# Side-chain swaps in a minibinder against a Shewanella baltica phosphopantetheine-binding protein

Target sequence: DRRALPAPLLCSKDEYVGPRNEVEQQLCQIWGSVLGLDRVGIKDNFFRLGGNSISAVRLCAQMEKEFGVFELQSQFYRCSTIESVGVYISDHQSSNQNETIIVF

Starting binder, 79 residues: SDEDDDRFFKNVFRFYALQMGDKFSDRGKRIFRRALRTSNGREIFRILRRAYRRNPEDFGDEFEDFLDEMEEEMRRRNQ

The predicted pose of the binder on its target:
């Protein structure tokens, strides 16, 4: 029976997807600096790019400081791409801005 | 500072537990959680290194490599 999947059935779609907005552009720069890479796509998984637990915590601290968000480290295991982090940042910055800046 | 470094190391242990904790035995989980609750980053390392030496299977196959990475990072920050 030849229906067993071979070991290299990994997704081979390593196509670069660039940043779509300023937050994603900033994230690409931060991730590239931490990982030592010239270019990071928004769908690239941090750990597949060579990240580890130490660099992940360092990265999350930097992103939290840069974007004024909290608790990103506790979510990062589930949100290990720039696209996912960008959504997290958008959700938490918008909530804070609505509560703090716009008094309605 | 030494306090900033200990906070960083503790955060790395916390992140590792989130990432790899499902591979810990029940005893390993209890030891890890107690260390996080009661200690600072460098002391957490010492507790967990000792616990690993006594019962390596409590923490899974990758834990020794992780502890080695942490030790190197701690050494680097002392310089």
């Amino acid at each position: 029976d030849r229906r067993a999947l071979p070991a290299p059935l990994l997704c081979s779609k390593d196509e670069y997807v660039g940043p779509r907005n300023e937050v994603e552009q900033q994230l690409c720069q931060i991730w590239g600096s931490v990982l030592g890479l010239d270019r990071v796509g928004i769908k690239d998984n941090f750990f597949r790019l060579g990240g580890n637990s130490i660099s992940a915590v360092r990265l999350c601290a930097q992103m939290e400081k840069e974007f004024g968000v909290f608790e990103l480290q506790s979510q990062f295991y589930r949100c290990s791409t720039i696209e996912s982090v960008g959504v997290y940042i958008s959700d938490h910055q918008s909530s804070n801005q609505n509560e703090t800046i716009i008094v309605f | 500072s030494d306090e900033d470094d200990d906070r960083f190391f503790k955060n790395v242990f916390r992140f590792y537990a989130l990432q790899m904790g499902d591979k810990f035995s029940d005893r390993g989980k209890r030891i890890f959680r107690r260390a996080l609750r009661t200690s600072n980053g460098r002391e957490i390392f010492r507790i967990l290194r000792r616990a690993y030496r006594r019962n390596p299977e409590d923490f899974g196959d990758e834990f020794e490599d992780f502890l080695d990475e942490m030790e190197e990072e701690m050494r680097r920050r002392n310089q």

The site on the phosphopantetheine-binding protein is mostly helical, with nonpolar Phe47, Ile54, Ala56, Val57 and Phe76 alongside polar Ser53, Gln73 and charged Arg58. Binder helix 1 lays Phe8, Val12 and Phe15 against this surface, while helix 4 brings Met70 and Glu73 to target Ile54. Every structure and binding outcome here comes from computation, not experiment.

## 1. D65R

D65R ranks higher than the start and is kept. Neither side chain at this helix 4 position holds a steady contact with the target, although binder Glu69 now rests against target Asn52. Any benefit of the charge reversal is probably indirect.

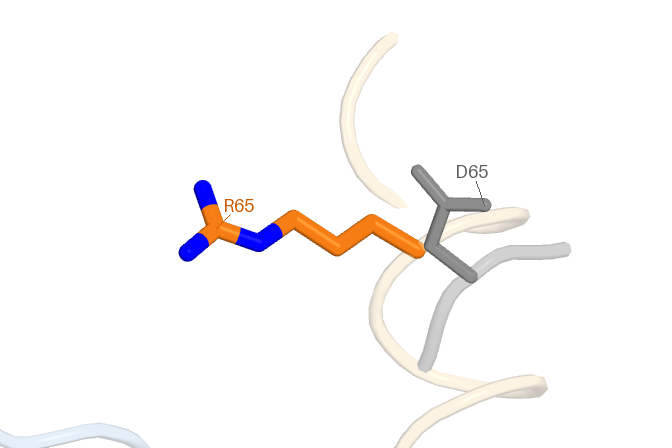
D65R, with the old side chain gray and the new one orange; target residues, blue in other close-ups, are too distant to appear. These views use one predicted model apiece and draw its polar contacts as dashes; the text counts only contacts that most of the models share.

## 2. Q19M and E73D

Together, Q19M and E73D rank far lower than the best design so far and are dropped. Binder Gln19 normally hydrogen-bonds to target Ser53 and touches Tyr77, while binder Glu73 lies against target Ile54 and forms a salt bridge with Arg58. The variant cannot be placed reliably. Methionine lacks the amide and aspartate has less reach, so either could be responsible.

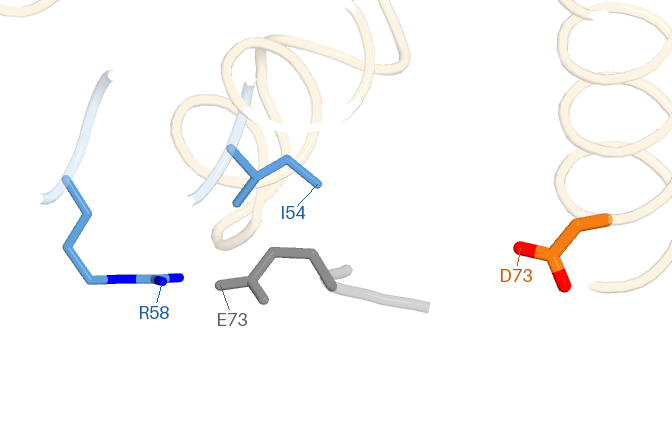
E73D overlaid on the earlier pose, beside target Ile54 and Arg58.

## 3. Q19I

Q19I is predicted to be very damaging, so glutamine stays. No dependable pose emerges. Isoleucine cannot supply the hydrogen bond to target Ser53, and its branching next to the backbone may fit poorly on helix 1 beside target Tyr77.

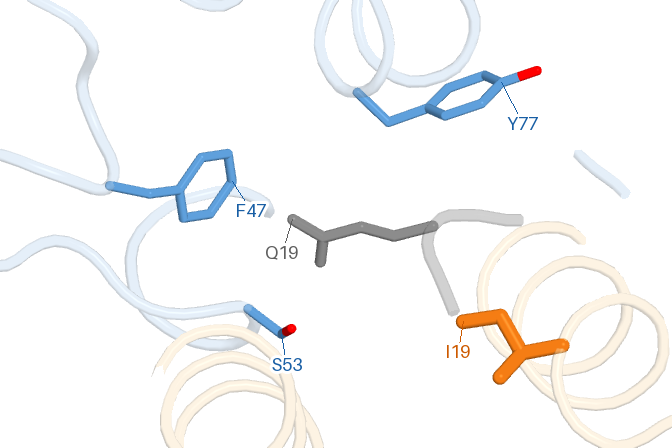
Q19I overlaid on the earlier pose, with target Phe47, Ser53 and Tyr77.

## 4. N11V and E69Y

The pair N11V and E69Y ranks far worse and is discarded. Before the swaps, Asn11 on helix 1 has a backbone hydrogen bond with target Gln73, and Glu69 on helix 4 meets target Asn52. Afterward, the binding geometry is uncertain. Valine's modest helix preference or tyrosine's bulk could each contribute.

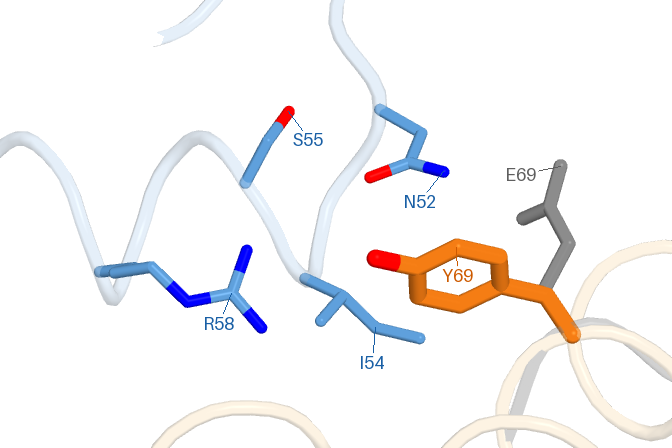
E69Y overlaid on the earlier pose, near target Asn52, Ile54, Ser55 and Arg58.

## 5. F8W

With F8W, the binder is predicted to bind much more weakly, and the swap is rejected. Phe8 on helix 1 spans target Ile54, Val57 and Arg58. Tryptophan keeps Ile54 and Val57 but loses Arg58, suggesting that the larger ring sits differently. A new contact between binder Gln19 and target Phe47 does not compensate.

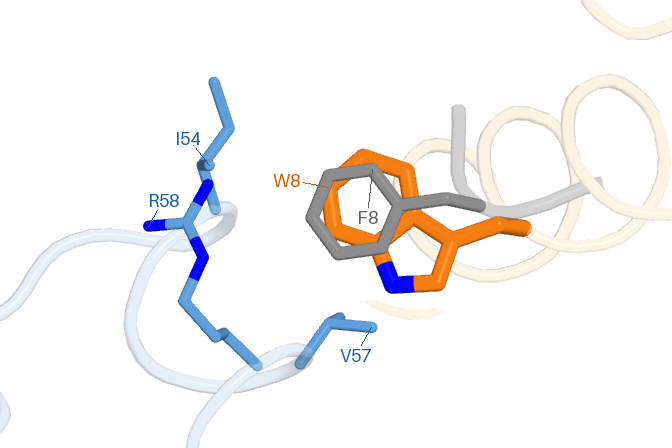
F8W beside target Ile54, Val57 and Arg58.

## 6. N11S and Q19L

N11S with Q19L ranks better, and both carry forward. Binder Ser11 only grazes target Val57 and Gln73, without the backbone hydrogen bond of Asn11. Binder Leu19 gives up the bond to target Ser53 and nestles against Phe47 and Tyr77. Leucine plausibly suits these aromatic rings, and the result with isoleucine suggests that shape matters as well as hydrophobicity. Still, this step cannot separate the two swaps.

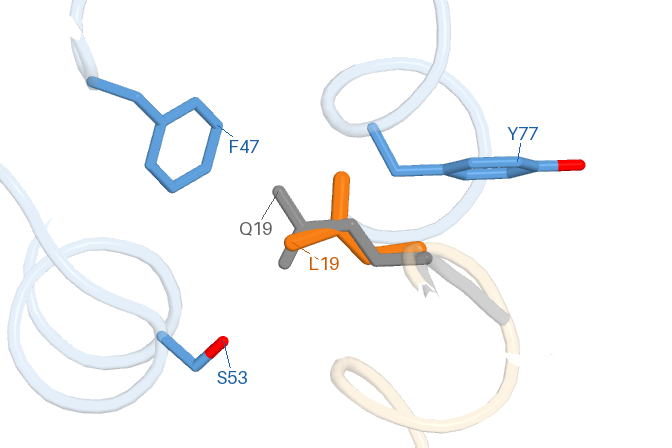
Q19L with target Phe47, Ser53 and Tyr77.

## 7. Y16H, K23Q and E62D

Combining Y16H, K23Q and E62D is predicted to be advantageous, giving a new best design so far. On helix 1, Tyr16 only brushes target Ser53, whereas His16 sits against it and forms a hydrogen bond. The smaller ring may give that hydroxyl a polar partner in place of Gln19. Binder positions 23, on helix 1, and 62, in a loop, have no lasting target contact before or after, but their contribution cannot be excluded.

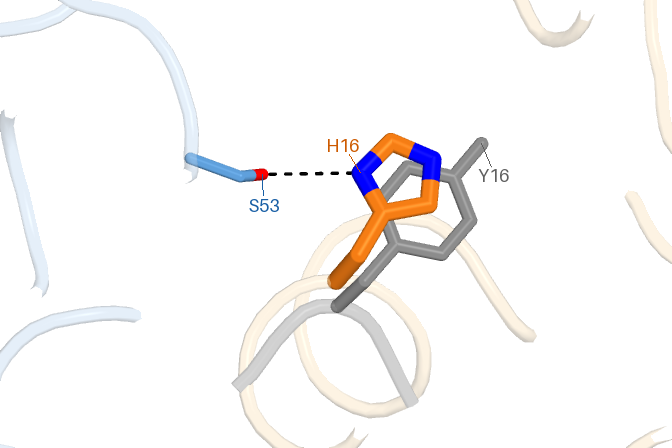
Y16H next to target Ser53.

## 8. F8L

F8L is expected to hurt badly and is not kept. The binder's ring covers target Ile54, Val57 and Arg58, but with leucine the complex has no convincing arrangement. Taken with tryptophan, this suggests a need for a flat side chain of phenylalanine's size.

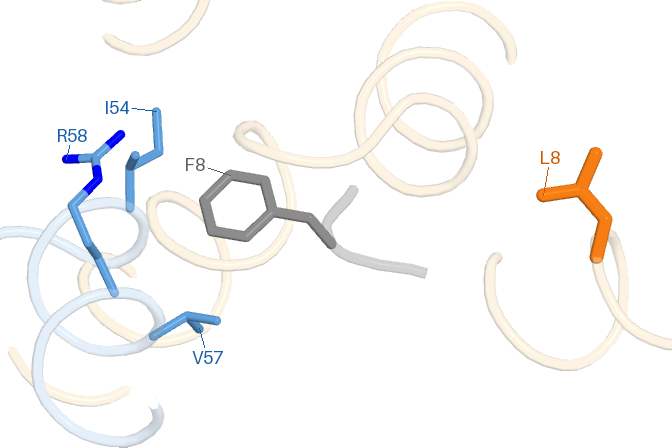
F8L overlaid on the earlier pose, with target Ile54, Val57 and Arg58.

## 9. F15I

F15I ranks far lower, so phenylalanine remains. Phe15 on helix 1 sits at the heart of the site, touching target Phe47, Ser53, Ala56, Val57, Gln73, Phe76 and Tyr77. Isoleucine reaches only Gln73. Binder His16 also loses its hold on target Ser53, and binder Ser11 loses the backbone hydrogen bond to target Gln73 that it has in the best design so far. The ring appears to seat its neighbors too.

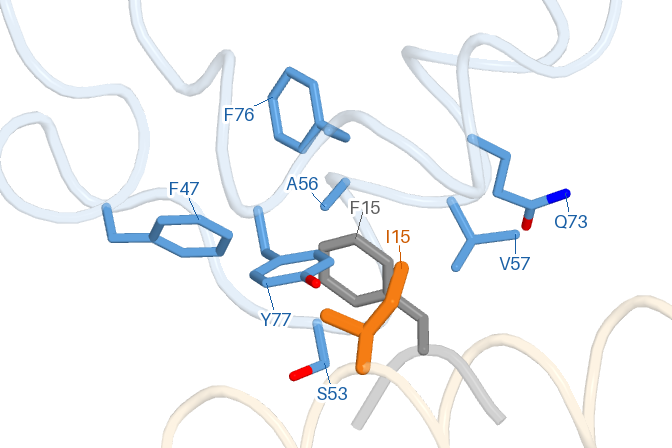
F15I among target Phe47, Ser53, Ala56, Val57, Gln73, Phe76 and Tyr77.

## 10. F66K

Much weaker binding is predicted for F66K, which is set aside. Phe66 on helix 4 leans on target Ser53, and the lysine variant finds no trustworthy placement. A flexible, charged side chain may disturb this contact or the binder's own packing.

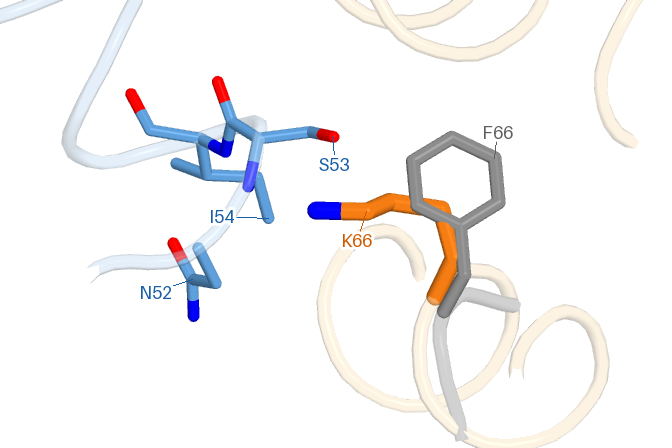
F66K overlaid on the earlier pose, near target Asn52, Ser53 and Ile54.

## 11. V12M and H16Q

V12M plus H16Q ranks far worse, and neither is retained. Val12 on helix 1 fits against target Ser53, Ile54 and Val57, one turn from binder His16 and its hydrogen bond. The variant's pose is unresolved. Methionine may crowd a tight space, or glutamine may fail to reproduce histidine's geometry at target Ser53.

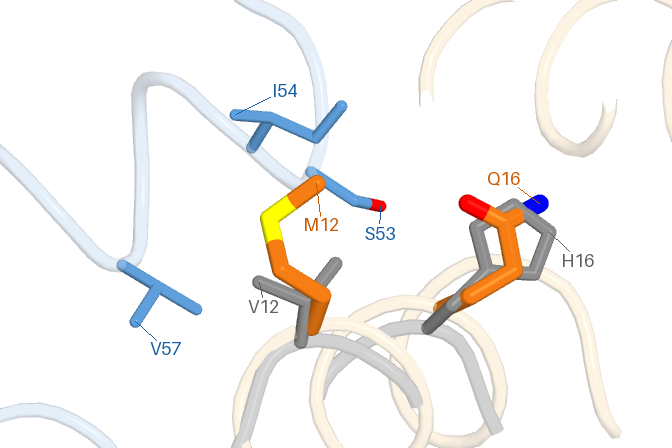
V12M and H16Q overlaid on the earlier pose, with target Ser53, Ile54 and Val57.

## 12. F15P

F15P is predicted to be severely damaging and is rejected. The broad contact of binder Phe15 gives way to a complex that cannot be modelled with confidence. Proline removes both the aromatic ring and a backbone hydrogen-bond donor, probably distorting helix 1 as well as vacating the center of the site.

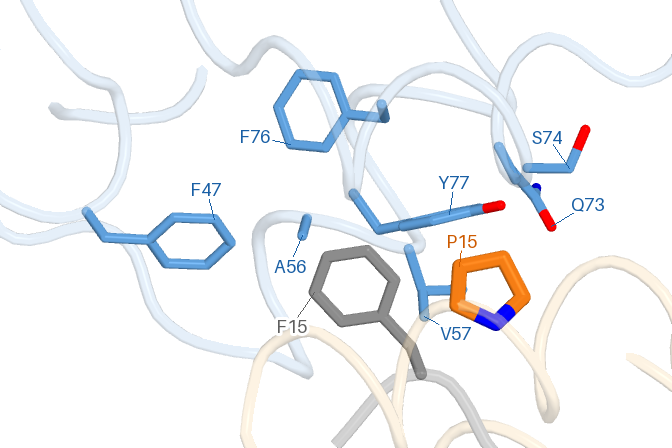
F15P with target Phe47, Ala56, Val57, Gln73, Ser74, Phe76 and Tyr77.

## 13. F8Y and H16D

F8Y and H16D together rank lower and are dropped. Binder Tyr8 keeps target Val57 and Arg58 but loses Ile54, while binder Asp16 preserves both packing and hydrogen bonding at target Ser53. Elsewhere, binder Leu19 loses target Tyr77, and binder Arg77 is no longer near the like charge of target Arg58. The lost packing may outweigh that relief, though neither swap is tested alone.

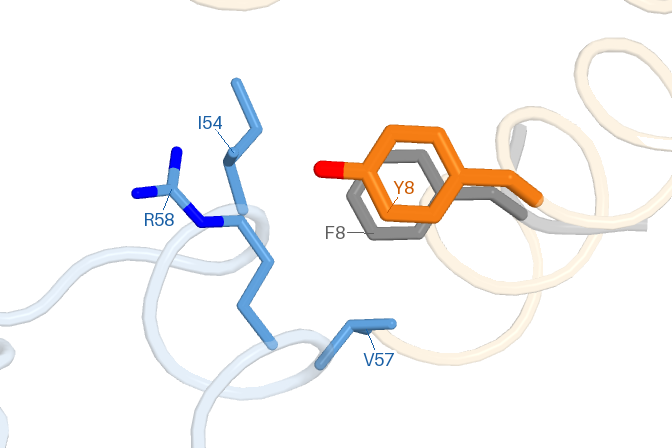
F8Y beside target Ile54, Val57 and Arg58.

## 14. M70Y

M70Y is expected to hurt, so methionine stays. Met70 on helix 4 presses against target Ile54, which tyrosine hardly touches. A flexible chain probably follows this branched surface better than a rigid ring does.

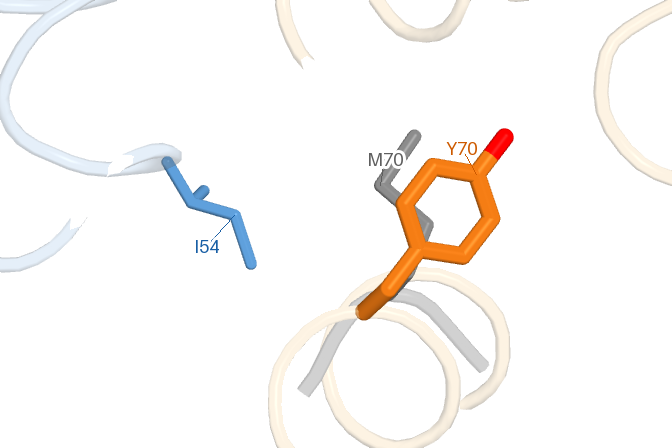
M70Y next to target Ile54.

## 15. F15M, L19R and E69Y

The combination of F15M, L19R and E69Y ranks far worse and is discarded. Binder Met15 retains target Ser53, Ala56, Val57 and Phe76 but loses Phe47, Gln73 and Tyr77. Binder Arg19 keeps target Phe47, loses Tyr77 and hydrogen-bonds to Ser53, from which binder His16 disengages. Binder Tyr69 leaves target Asn52 and only skims Ile54. Binder Ser11 trades its backbone bond with target Gln73 for contact with Val57. Thinner coverage of the target's aromatic rings is a plausible cost, but no single swap can be blamed.

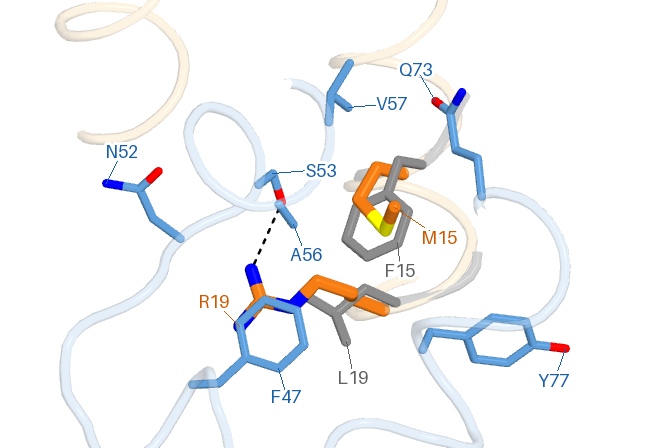
F15M and L19R among target Phe47, Asn52, Ser53, Ala56, Val57, Gln73 and Tyr77.

## 16. L19V

The L19V variant is predicted to bind more weakly, and leucine is retained. Binder Leu19 reaches target Phe47 and Tyr77, whereas valine makes only glancing contact with Tyr77. Binder Phe15 loses that tyrosine too. Valine is shorter and, like isoleucine, branches next to the backbone, which supports the inference that leucine's shape matters.

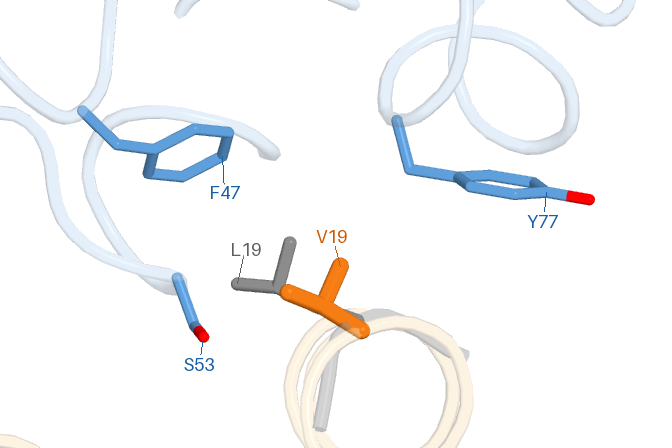
L19V with target Phe47, Ser53 and Tyr77.

## 17. R76Y

R76Y is predicted to be tolerated, ranking about the same, and is not adopted. Arg76 on helix 4 lies near the positive charge of target Arg58, while tyrosine makes no persistent target contact. Binder Ser11 also loses its backbone bond to target Gln73. These effects may cancel, or the repulsion may be minor.

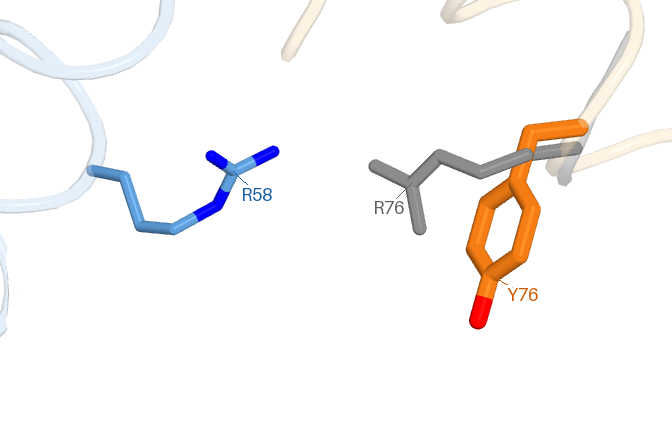
R76Y with target Arg58.

## The resulting design

The overall best comes from step 7 and carries N11S, Y16H, Q19L, K23Q, E62D and D65R. It ranks far higher than the start, and its interface is predicted with confidence.

Final binder: SDEDDDRFFKSVFRFHALLMGDQFSDRGKRIFRRALRTSNGREIFRILRRAYRRNPEDFGDDFERFLDEMEEEMRRRNQ

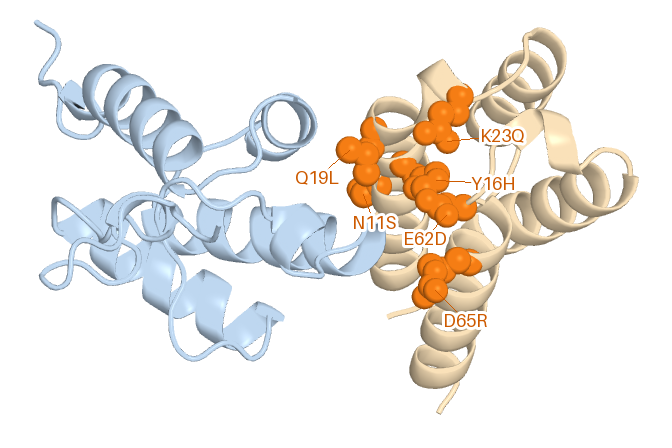
The final complex, with the target pale blue, the binder pale orange and side chains that differ from the start as orange spheres.

## What this target wants from a binder

The predictions favor a closely fitted nonpolar face on binder helix 1. Phenylalanine at 15 fills the center, phenylalanine at 8 spans target Ile54, Val57 and Arg58, and compact Val12 sits between them. Leucine at binder position 19 reaches target Phe47 and Tyr77, with binder Leu18 also against that tyrosine. The favored design adds hydrogen bonds from its His16 to target Ser53 and, through the backbone, between its Ser11 and target Gln73, although neither residue's contribution is isolated.

On binder helix 4, the predictions favor aromatic Phe66 at target Ser53 and flexible Met70 at target Ile54. Binder Glu69 at target Asn52 and the salt bridge from binder Glu73 to target Arg58 look worth keeping, on the evidence of combined swaps only. Arginine is preferred over aspartate at binder position 65 despite having no steady target contact.

The changes to avoid, as predicted, are resizing or removing the rings at binder positions 8 and 15, proline at 15, valine or isoleucine at 19, lysine at 66 and tyrosine at 70. Several nonpolar replacements rank lower than the nonpolar residues they replace, so this surface appears to need a matching shape as well as hydrophobicity.